Student: The target is a pyridoxamine 5'-phosphate oxidase family protein from the Rhizobium/Agrobacterium group.

Target sequence: MMQLRDMGEQDCLAFLAGHTRGHLACLGEKYPYIVPIQHAYEKDRLFIFSMPGLKIDLLRAHSPACVQVEEFGENRTWKSVLVQGTYDELTDTPARHDERLHAWSLLQKQPFWWEPGSLALNSESEDNPAPSIFFDISIDVVSGRQVV

Starting minibinder: QKYTGTFSEEDAEMAVSMLEQLLEYYGEDELDVSEYIEEAIKVAKKNGIDVSKVTFTPKELYDALEDEDDEEVIQTLAPIAFILIRIVARNRQ

In silico complex, binder last:
């Protein structure tokens, strides 16, 4: 018999550590804005790469955001973890330089780590040749559900 | 004055890493990038980057950026690489 269960915090964090892809939700002007991301989990942070674009504009304007990570298994089992967190931009400044390089070092271990962050909905604003952006979503609350 | 960013040696290294994965996955000759690099150069020119001496393939761009530490060269080539990578990602989705 399949049962829906809450996931404990430790199981949620282990799940985040074992996955590199998910979806980022941020506050849009009219609708929620949701895009695929690739992340690297470490401690209380999800490190993410992006080129300039709408998601960055929205996150700079409103730092609370969500990340959802899911997995579908055999026999209709699944897990879904929700992160509620805060956008923290790792600027290319002396104060944040080491953190920015650390984010890059974590992400570059993944194949094609840069691909989700390179996608855009508005080509005019996203053709800006500005340097790459690294940020984290600092985890405020993590919760999860599963069917076993 | 839209564009005010500068590109560091680390930005150039990031671009090289991305280009390397792109070339490895698609092959140097299998990716039809002549249209993509031409578009990238147009976008760079539109944003005020001096492209007067730029003509190359993605492989040549990779080679020119690899181990490059000349700031003036980086300010020309790194933004072109990031634009190219974005165009390729958009057109492969």
């Amino acid at each position: 018999m399949m049962q829906l269960r809450d996931m404990g915090e430790q199981d949620c964090l282990a799940f985040l550590a074992g996955h590199t892809r998910g979806h980022l939700a941020c506050l849009g002007e009219k609708y929620p804005y949701i895009v695929p991301i690739q992340h690297a989990y470490e401690k209380d942070r999800l490190f993410i790469f992006s080129m300039p674009g709408l998601k960055i504009d929205l996150l700079r304007a409103h730092s609370p955001a969500c990340v959802q990570v899911e997995e579908f298994g055999e026999n209709r089992t699944w897990k879904s973890v929700l992160v509620q967190g805060t956008y923290d931009e790792l600027t290319d400044t002396p104060a944040r330089h080491d953190e920015r390089l650390h984010a890059w070092s974590l992400l570059q271990k993944q194949p094609f780590w840069w691909e989700p962050g390179s996608l855009a909905l508005n080509s005019e604003s996203e053709d800006n040749p500005a340097p790459s952006i690294f940020f984290d979503i600092s985890i405020d609350v993590v919760s999860g559900r599963q069917v076993v | 004055q839209k564009y005010t960013g500068t590109f560091s040696e680390e930005d150039a290294e990031m671009a090289v890493s991305m280009l390397e994965q792109l070339l490895e996955y698609y092959g140097e000759d299998e990716l039809d990038v002549s249209e993509y690099i031409e578009e990238a150069i147009k976008v760079a020119k539109k944003n005020g980057i001096d492209v007067s001496k730029v003509t190359f393939t993605p492989k040549e761009l990779y080679d020119a950026l690899e181990d490059e530490d000349d700031e003036e060269v980086i300010q020309t080539l790194a933004p072109i690489a990031f634009i190219l990578i974005r165009i390729v990602a958009r057109n492969r989705q």

Tutor: All the structures and binding effects discussed here are predicted, and none is measured.

Student: What does p.Met14Phe/p.Gln21Glu/p.Val51Asp do to the binder?

Tutor: The calculation strongly disfavors it, and the starting design remains the parent sequence. In the parent's first helix, Met14 rests against target Trp104 and Phe134, while Gln21 hydrogen-bonds to target Trp114 and the Phe112 backbone. Loop residue Val51 has no lasting contact. The variant cannot be placed reliably, so any explanation is inference: a rigid ring may not fit where methionine does, and glutamate lacks glutamine's hydrogen-bond donor.

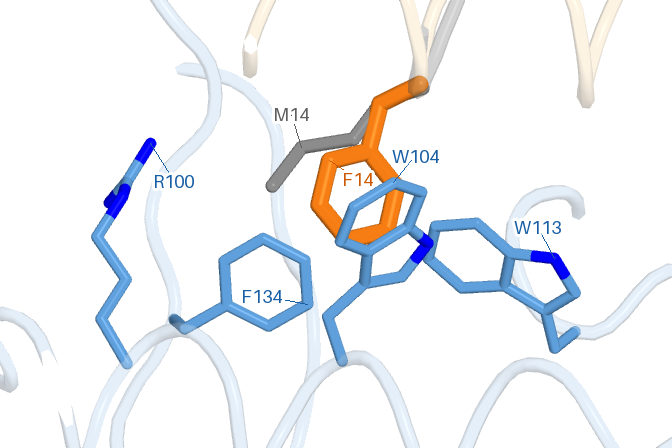
Binder p.Met14Phe overlaid on the parent's pose near target Arg100, Trp104, Trp113 and Phe134, with the old side chain gray, the new one orange and target residues blue. Each close-up shows one of several predicted models, with close polar atoms joined by dashes; a bond that most other predictions lack is treated as absent in the text.

Student: And p.Glu10Leu/p.Phe82Met/p.Arg86Lys?

Tutor: The modelled interface improves, and this becomes the parent sequence. In helix 1, Glu10 lies against target His97 and Leu101; leucine keeps these and adds Arg100 and Trp104. In helix 4, positions 82 and 86 still touch target Met51, and lysine preserves arginine's hydrogen bond to the target Glu126 backbone. A nonpolar residue plausibly suits the largely hydrophobic patch around position 10, though the mutations share the credit.

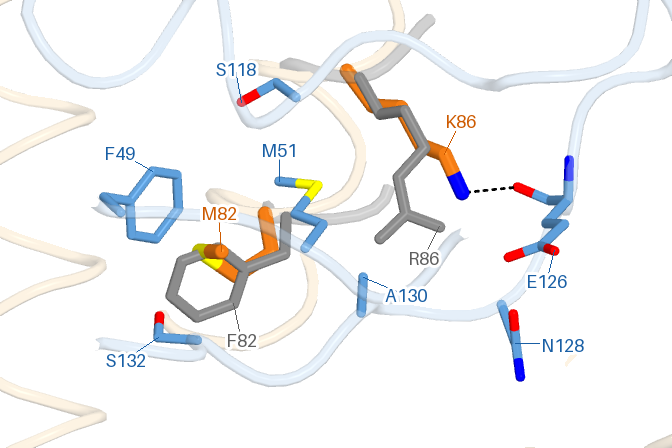
Binder p.Arg86Lys and p.Phe82Met near target Met51, Glu126, Asn128 and Ala130.

Student: How does p.Thr6Lys/p.Tyr25Lys fare?

Tutor: It is disfavored by the calculation, so the parent stands. Loop position 6 makes no regular contact either way. Lys25, in helix 1, still touches target Phe112 and gains a salt bridge to Glu115, while binder Lys86 loses its backbone hydrogen bond. An exposed salt bridge may be poor compensation for tyrosine's aromatic packing.

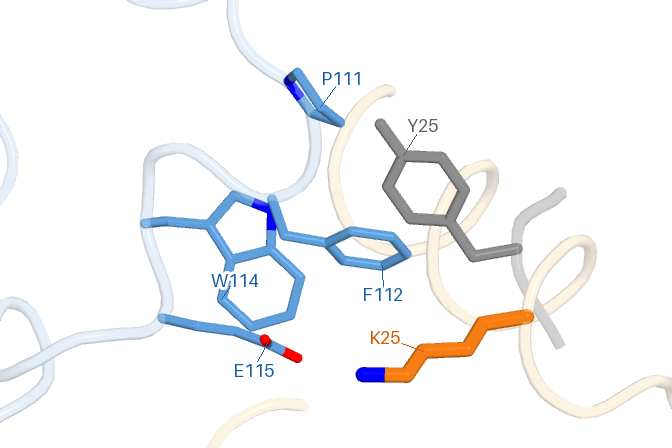
Binder p.Tyr25Lys beside target Pro111, Phe112, Trp114 and Glu115.

Student: What about p.Gly27Ile/p.Val33Ile?

Tutor: This step is favored, and both mutations are carried forward. Neither position, in helices 1 and 2 respectively, touches the target consistently before or after, and binder Met18 even loses contact with target Phe49. The contacts don't explain the gain; firmer packing within the binder is one possibility.

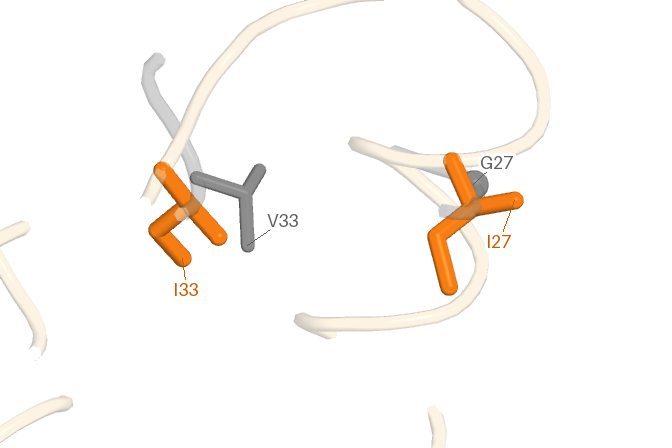
Binder p.Gly27Ile and p.Val33Ile, with no target residue near enough to draw.

Student: Next is p.Leu10Asp/p.Tyr25Met/p.Ile49Tyr.

Tutor: The modelled interface deteriorates sharply, and the mutations are dropped. Asp10 hydrogen-bonds to target His97 and still touches Leu101, but gives up Arg100 and Trp104. Met25 stays on target Phe112. Tyr49, in a loop, stays on target Pro129, although binder Tyr3 loses its contact there. A short, charged side chain probably covers the patch at position 10 poorly, but it is not tested alone.

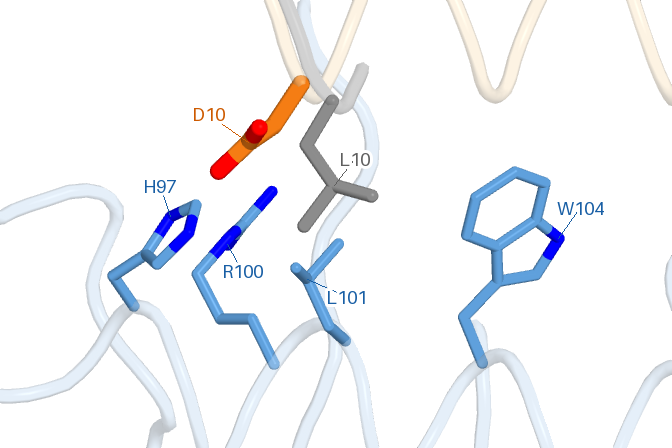
Binder p.Leu10Asp among target His97, Arg100, Leu101 and Trp104.

Student: What follows from p.Val43Asn/p.Met82His/p.Arg92His?

Tutor: A large deterioration in the model, leaving the parent in place. Asn43, in helix 2, adds a hydrogen bond to target Asp127, which valine only leans on. His82 sits closer to the target than methionine and hydrogen-bonds to the Ala130 backbone. However, Arg92 in helix 4 forms a salt bridge with target Glu115, which the shorter, mostly neutral histidine only grazes. That loss, or the cost of stripping water from the new polar groups, may outweigh the added bonds.

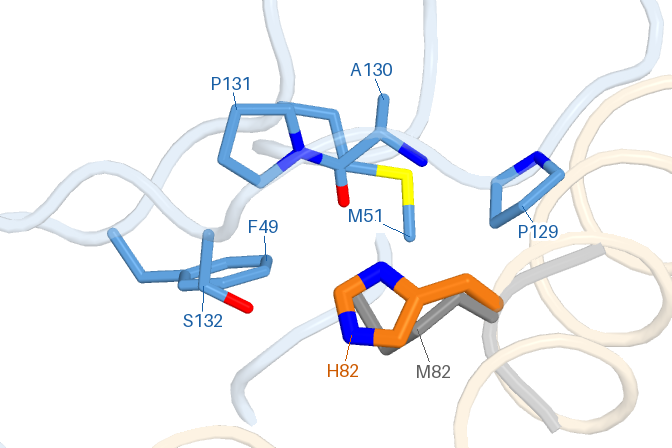
Binder p.Met82His near target Phe49, Met51, Pro129, Ala130 and Ser132.

Student: And p.Leu10Ile/p.Ile83Val/p.Arg90Gln?

Tutor: The calculation favors this combination, making it the new parent sequence. Ile10 retains target His97, Leu101 and Trp104 while releasing Arg100. In helix 4, Val83 keeps target Pro129 and adds Asn128, which binder Val43 now touches too. Position 90 only brushes the target around Leu119, before and after. The smaller valine may let the target loop settle closer, though no mutation is isolated.

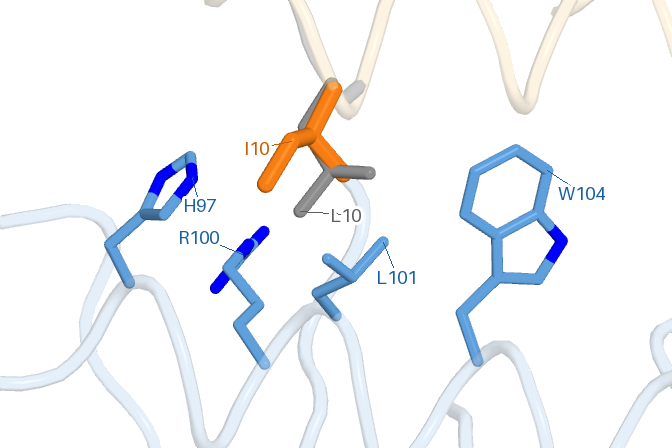
Binder p.Leu10Ile facing target His97, Arg100, Leu101 and Trp104.

Student: How about p.Ile10Val/p.Tyr25Asp/p.Lys86His?

Tutor: It is heavily disfavored, and the parent is kept. Val10 no longer reaches target Trp104. Asp25 still touches target Phe112, but offers little nonpolar surface, and binder Gln21 loses its hydrogen bond to that residue's backbone. His86 keeps target Met51, adds Glu126 and hydrogen-bonds to the Ser118 backbone. Those gains seem insufficient to offset a looser helix 1.

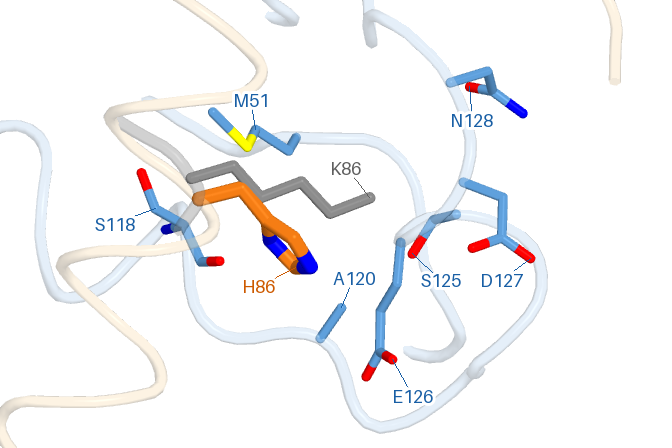
Binder p.Lys86His near target Met51, Ser118, Glu126 and Asn128.

Student: What happens with p.Ile10Leu/p.Asp11Ser/p.Leu22Val?

Tutor: The modelled interface deteriorates greatly, so nothing is retained. Asp11, in helix 1, forms a salt bridge with target Arg100, despite lying near the like-charged Asp92. Serine hydrogen-bonds to both, removing repulsion and salt bridge alike. Val22 presses on target Trp114, which leucine only skims. The binder shifts, Leu10 misses target Trp104, and binder Gln21 loses its backbone hydrogen bond. Since leucine at 10 served well earlier, the other mutations are likelier causes.

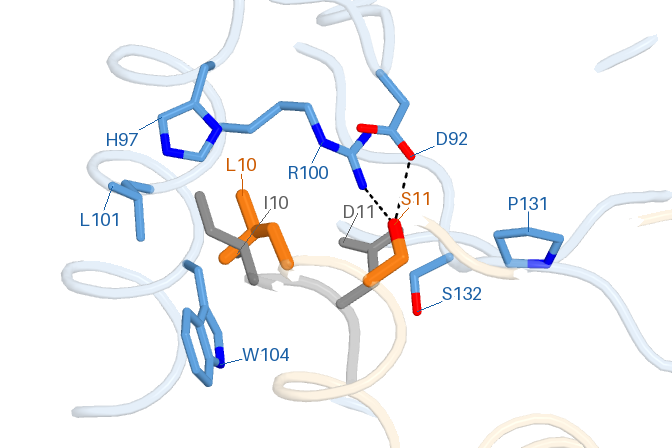
Binder p.Ile10Leu and p.Asp11Ser near target Asp92, His97, Arg100, Leu101 and Trp104.

Student: Then p.Ile10Val/p.Asn47Val/p.Met82Pro?

Tutor: The calculation weighs heavily against it, and the parent stays. No dependable binding arrangement emerges. In the parent, Ile10 reaches target Trp104, Asn47 in helix 2 touches target Asn128, and Met82 lightly contacts the target around Met51. Proline lacks a backbone NH and could disrupt helix 4, while valine shortens the reach at position 10.

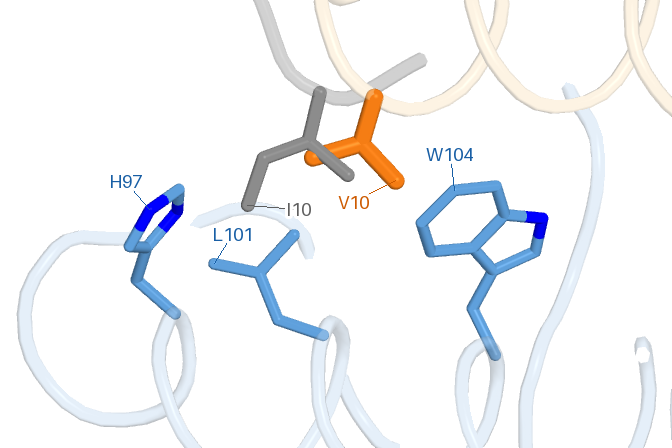
Binder p.Ile10Val beside target His97, Leu101 and Trp104.

Student: What does p.Met82Trp/p.Ile85Tyr/p.Lys86Ile give?

Tutor: Another strongly disfavored variant, which is set aside; its position on the target is uncertain. On the parent's helix 4, Ile85 meets target Trp114, and Lys86 lies against target Met51, which Met82 grazes. Large rings and a branched side chain may overcrowd this face.

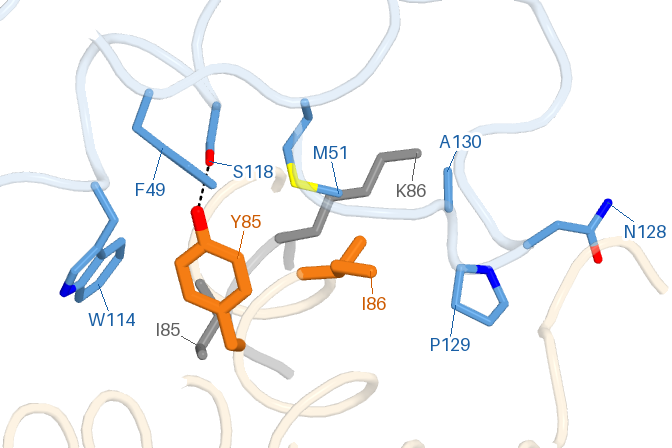
Binder p.Ile85Tyr and p.Lys86Ile near target Phe49, Met51, Trp114 and Asn128.

Student: And p.Met18Leu/p.Arg92Tyr?

Tutor: This is also disfavored by a wide margin, with no trustworthy placement, so the parent continues. Its Met18, in helix 1, nestles against target Trp113 and Trp114, where branched leucine may adapt less well. Tyrosine at 92 cannot replace arginine's salt bridge to target Glu115. Either mutation could be responsible.

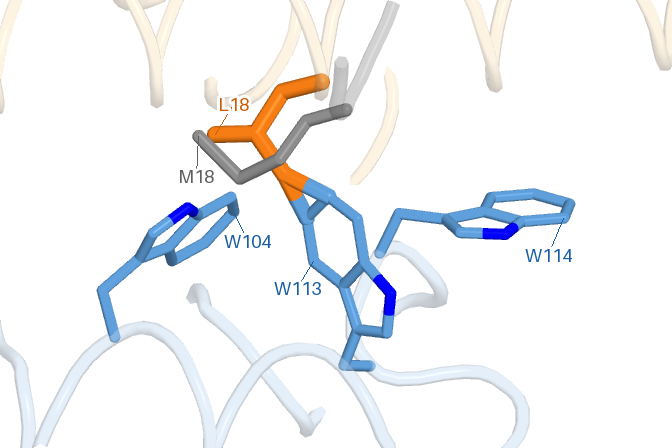
Binder p.Met18Leu beside target Trp104, Trp113 and Trp114.

Student: What is the effect of p.Phe7Leu/p.Ile85Ala/p.Lys86Met?

Tutor: The modelled interface deteriorates markedly, and the parent is unchanged. Loop residue Phe7 touches target Pro129, but leucine does not hold that contact. Ala85 still meets target Trp114, with less surface to offer. Met86 leaves target Met51 and only brushes Ser118 and Asn128. Binder Val43 and Val83 also lose Asn128. Despite some new contacts elsewhere, thinner packing is a plausible cause.

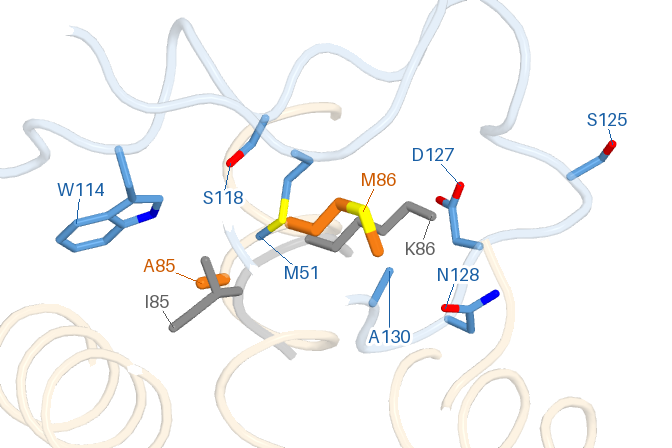
Binder p.Lys86Met and p.Ile85Ala near target Met51, Trp114, Ser118 and Asn128.

Student: How does p.Asn47Thr/p.Pro79Tyr/p.Val83Thr compare?

Tutor: It is strongly disfavored and goes no further. In the parent, Asn47, Val83 and helix 4's Pro79 together cradle target Asn128 and Pro129. None of their replacements keeps a consistent contact, and binder Tyr3 and Ile49 lose Pro129 too. A bulky tyrosine or polar threonine may spoil the nonpolar recess that receives this target loop.

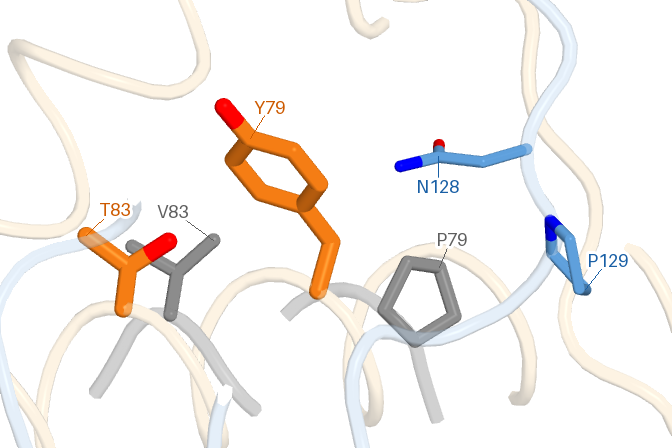
Binder p.Pro79Tyr and p.Val83Thr beside target Asn128 and Pro129.

Student: And p.Ile10Leu/p.Tyr62Lys/p.Asp67Glu?

Tutor: The modelled interface deteriorates substantially, so the parent holds. Leu10 keeps isoleucine's contacts and regains target Arg100. Positions 62 and 67, in helix 3, have no regular target contact in either version. Binder Val43 and Val83 lose target Asn128, while Lys86 gains a hydrogen bond to its backbone. These contacts hardly explain so large a drop; Tyr62 may support the binder's fold.

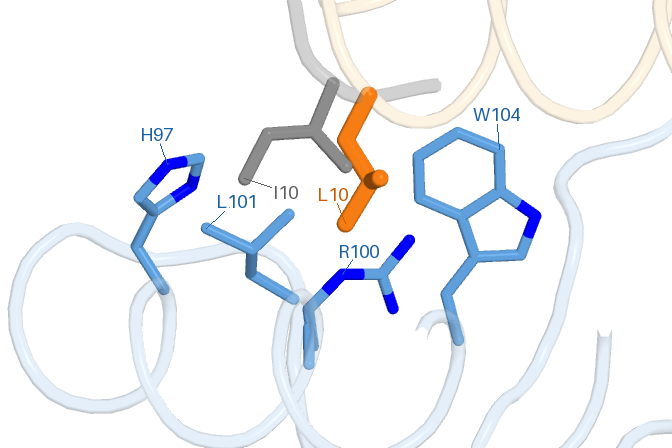
Binder p.Ile10Leu against target His97, Arg100, Leu101 and Trp104.

Student: What about p.Tyr3Gln/p.Asp11Asn/p.Pro79Gly?

Tutor: The calculation strongly disfavors it and finds no convincing complex, so the parent remains. There, loop residue Tyr3 and Pro79 both touch target Pro129, and Asp11 pairs with target Arg100. The mutations remove nonpolar surface and a charge together, plausibly weakening predicted binding at both sites.

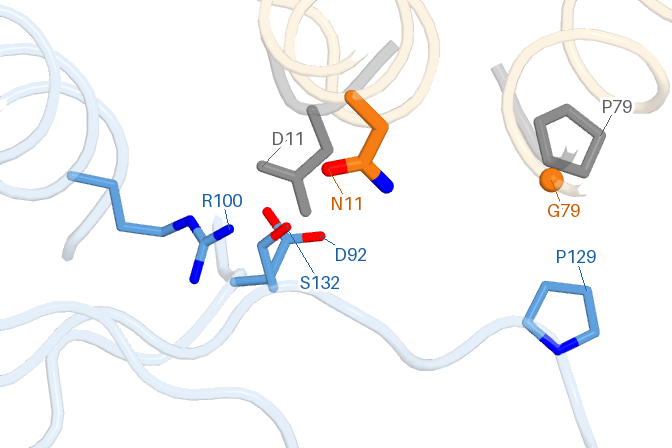
Binder p.Asp11Asn and p.Pro79Gly near target Asp92, Arg100, Pro129 and Ser132.

Student: And p.Met18Val/p.Tyr25Trp/p.Pro79His?

Tutor: The modelled interface deteriorates steeply, and these are not kept. Each replacement retains its target partners: Val18 meets Trp113 and Trp114, Trp25 meets Phe112, and His79 meets Pro129. Yet binder Met14 loses target Phe134, and Gln21 loses both its Trp114 packing and its backbone hydrogen bond. The altered shapes may seat helix 1 differently.

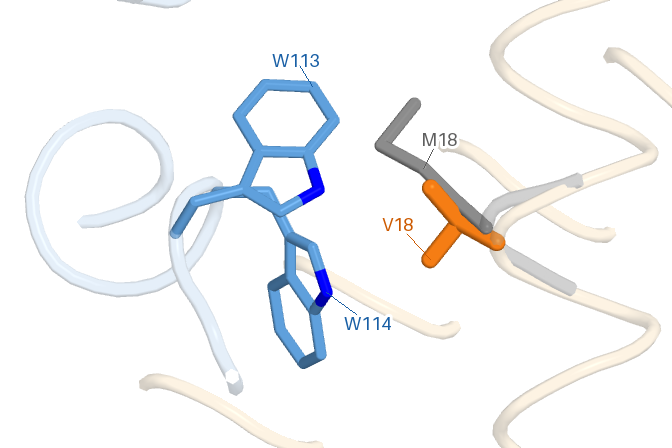
Binder p.Met18Val next to target Trp113 and Trp114.

Student: Which design comes out best overall?

Tutor: The parent sequence from step 7, which the calculation favors far above the start, with a confidently predicted interface. Relative to the start, it carries p.Glu10Ile/p.Gly27Ile/p.Val33Ile/p.Phe82Met/p.Ile83Val/p.Arg86Lys/p.Arg90Gln.

Final sequence: QKYTGTFSEIDAEMAVSMLEQLLEYYIEDELDISEYIEEAIKVAKKNGIDVSKVTFTPKELYDALEDEDDEEVIQTLAPIAMVLIKIVAQNRQ

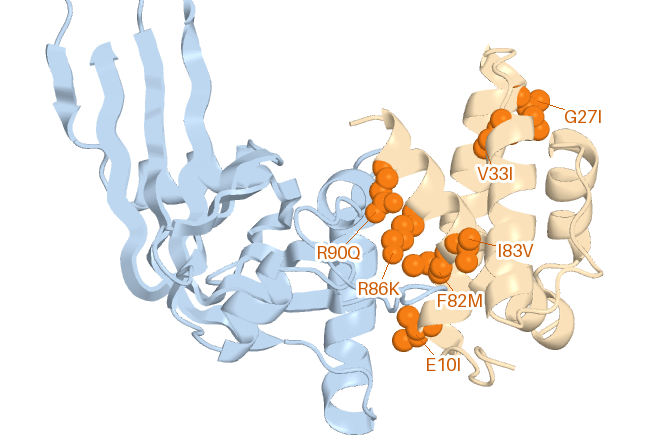
The whole final complex, with the target pale blue, the binder pale orange and side chains differing from the start as orange spheres.

Student: What does this target want from a binder?

Tutor: The predictions favor close nonpolar packing supported by well-placed polar contacts, although every step combines mutations, so individual preferences are inferred. On binder helix 1, they favor isoleucine or leucine at 10, reaching target Leu101 and Trp104, and flexible methionines at 14 and 18 against the target's tryptophans. Binder Gln21 supplies a hydrogen bond to the target Phe112 backbone, and Tyr25 covers its ring.

Target Asn128 and Pro129 appear to suit a snug recess formed by binder Tyr3, Phe7, Val43, Asn47, Ile49, Pro79 and Val83. Binder Ile85 and Lys86 cover target Trp114 and Met51, respectively. The charge pairs to preserve are binder Asp11 with target Arg100, and binder Arg92 with target Glu115.

The predictions argue against short side chains at binder position 10, charge at 25, proline or tryptophan at 82, and disturbing the recess around target Pro129. They also discourage trading packing or these salt bridges for extra hydrogen bonds, or assuming that positions away from the interface are free to change.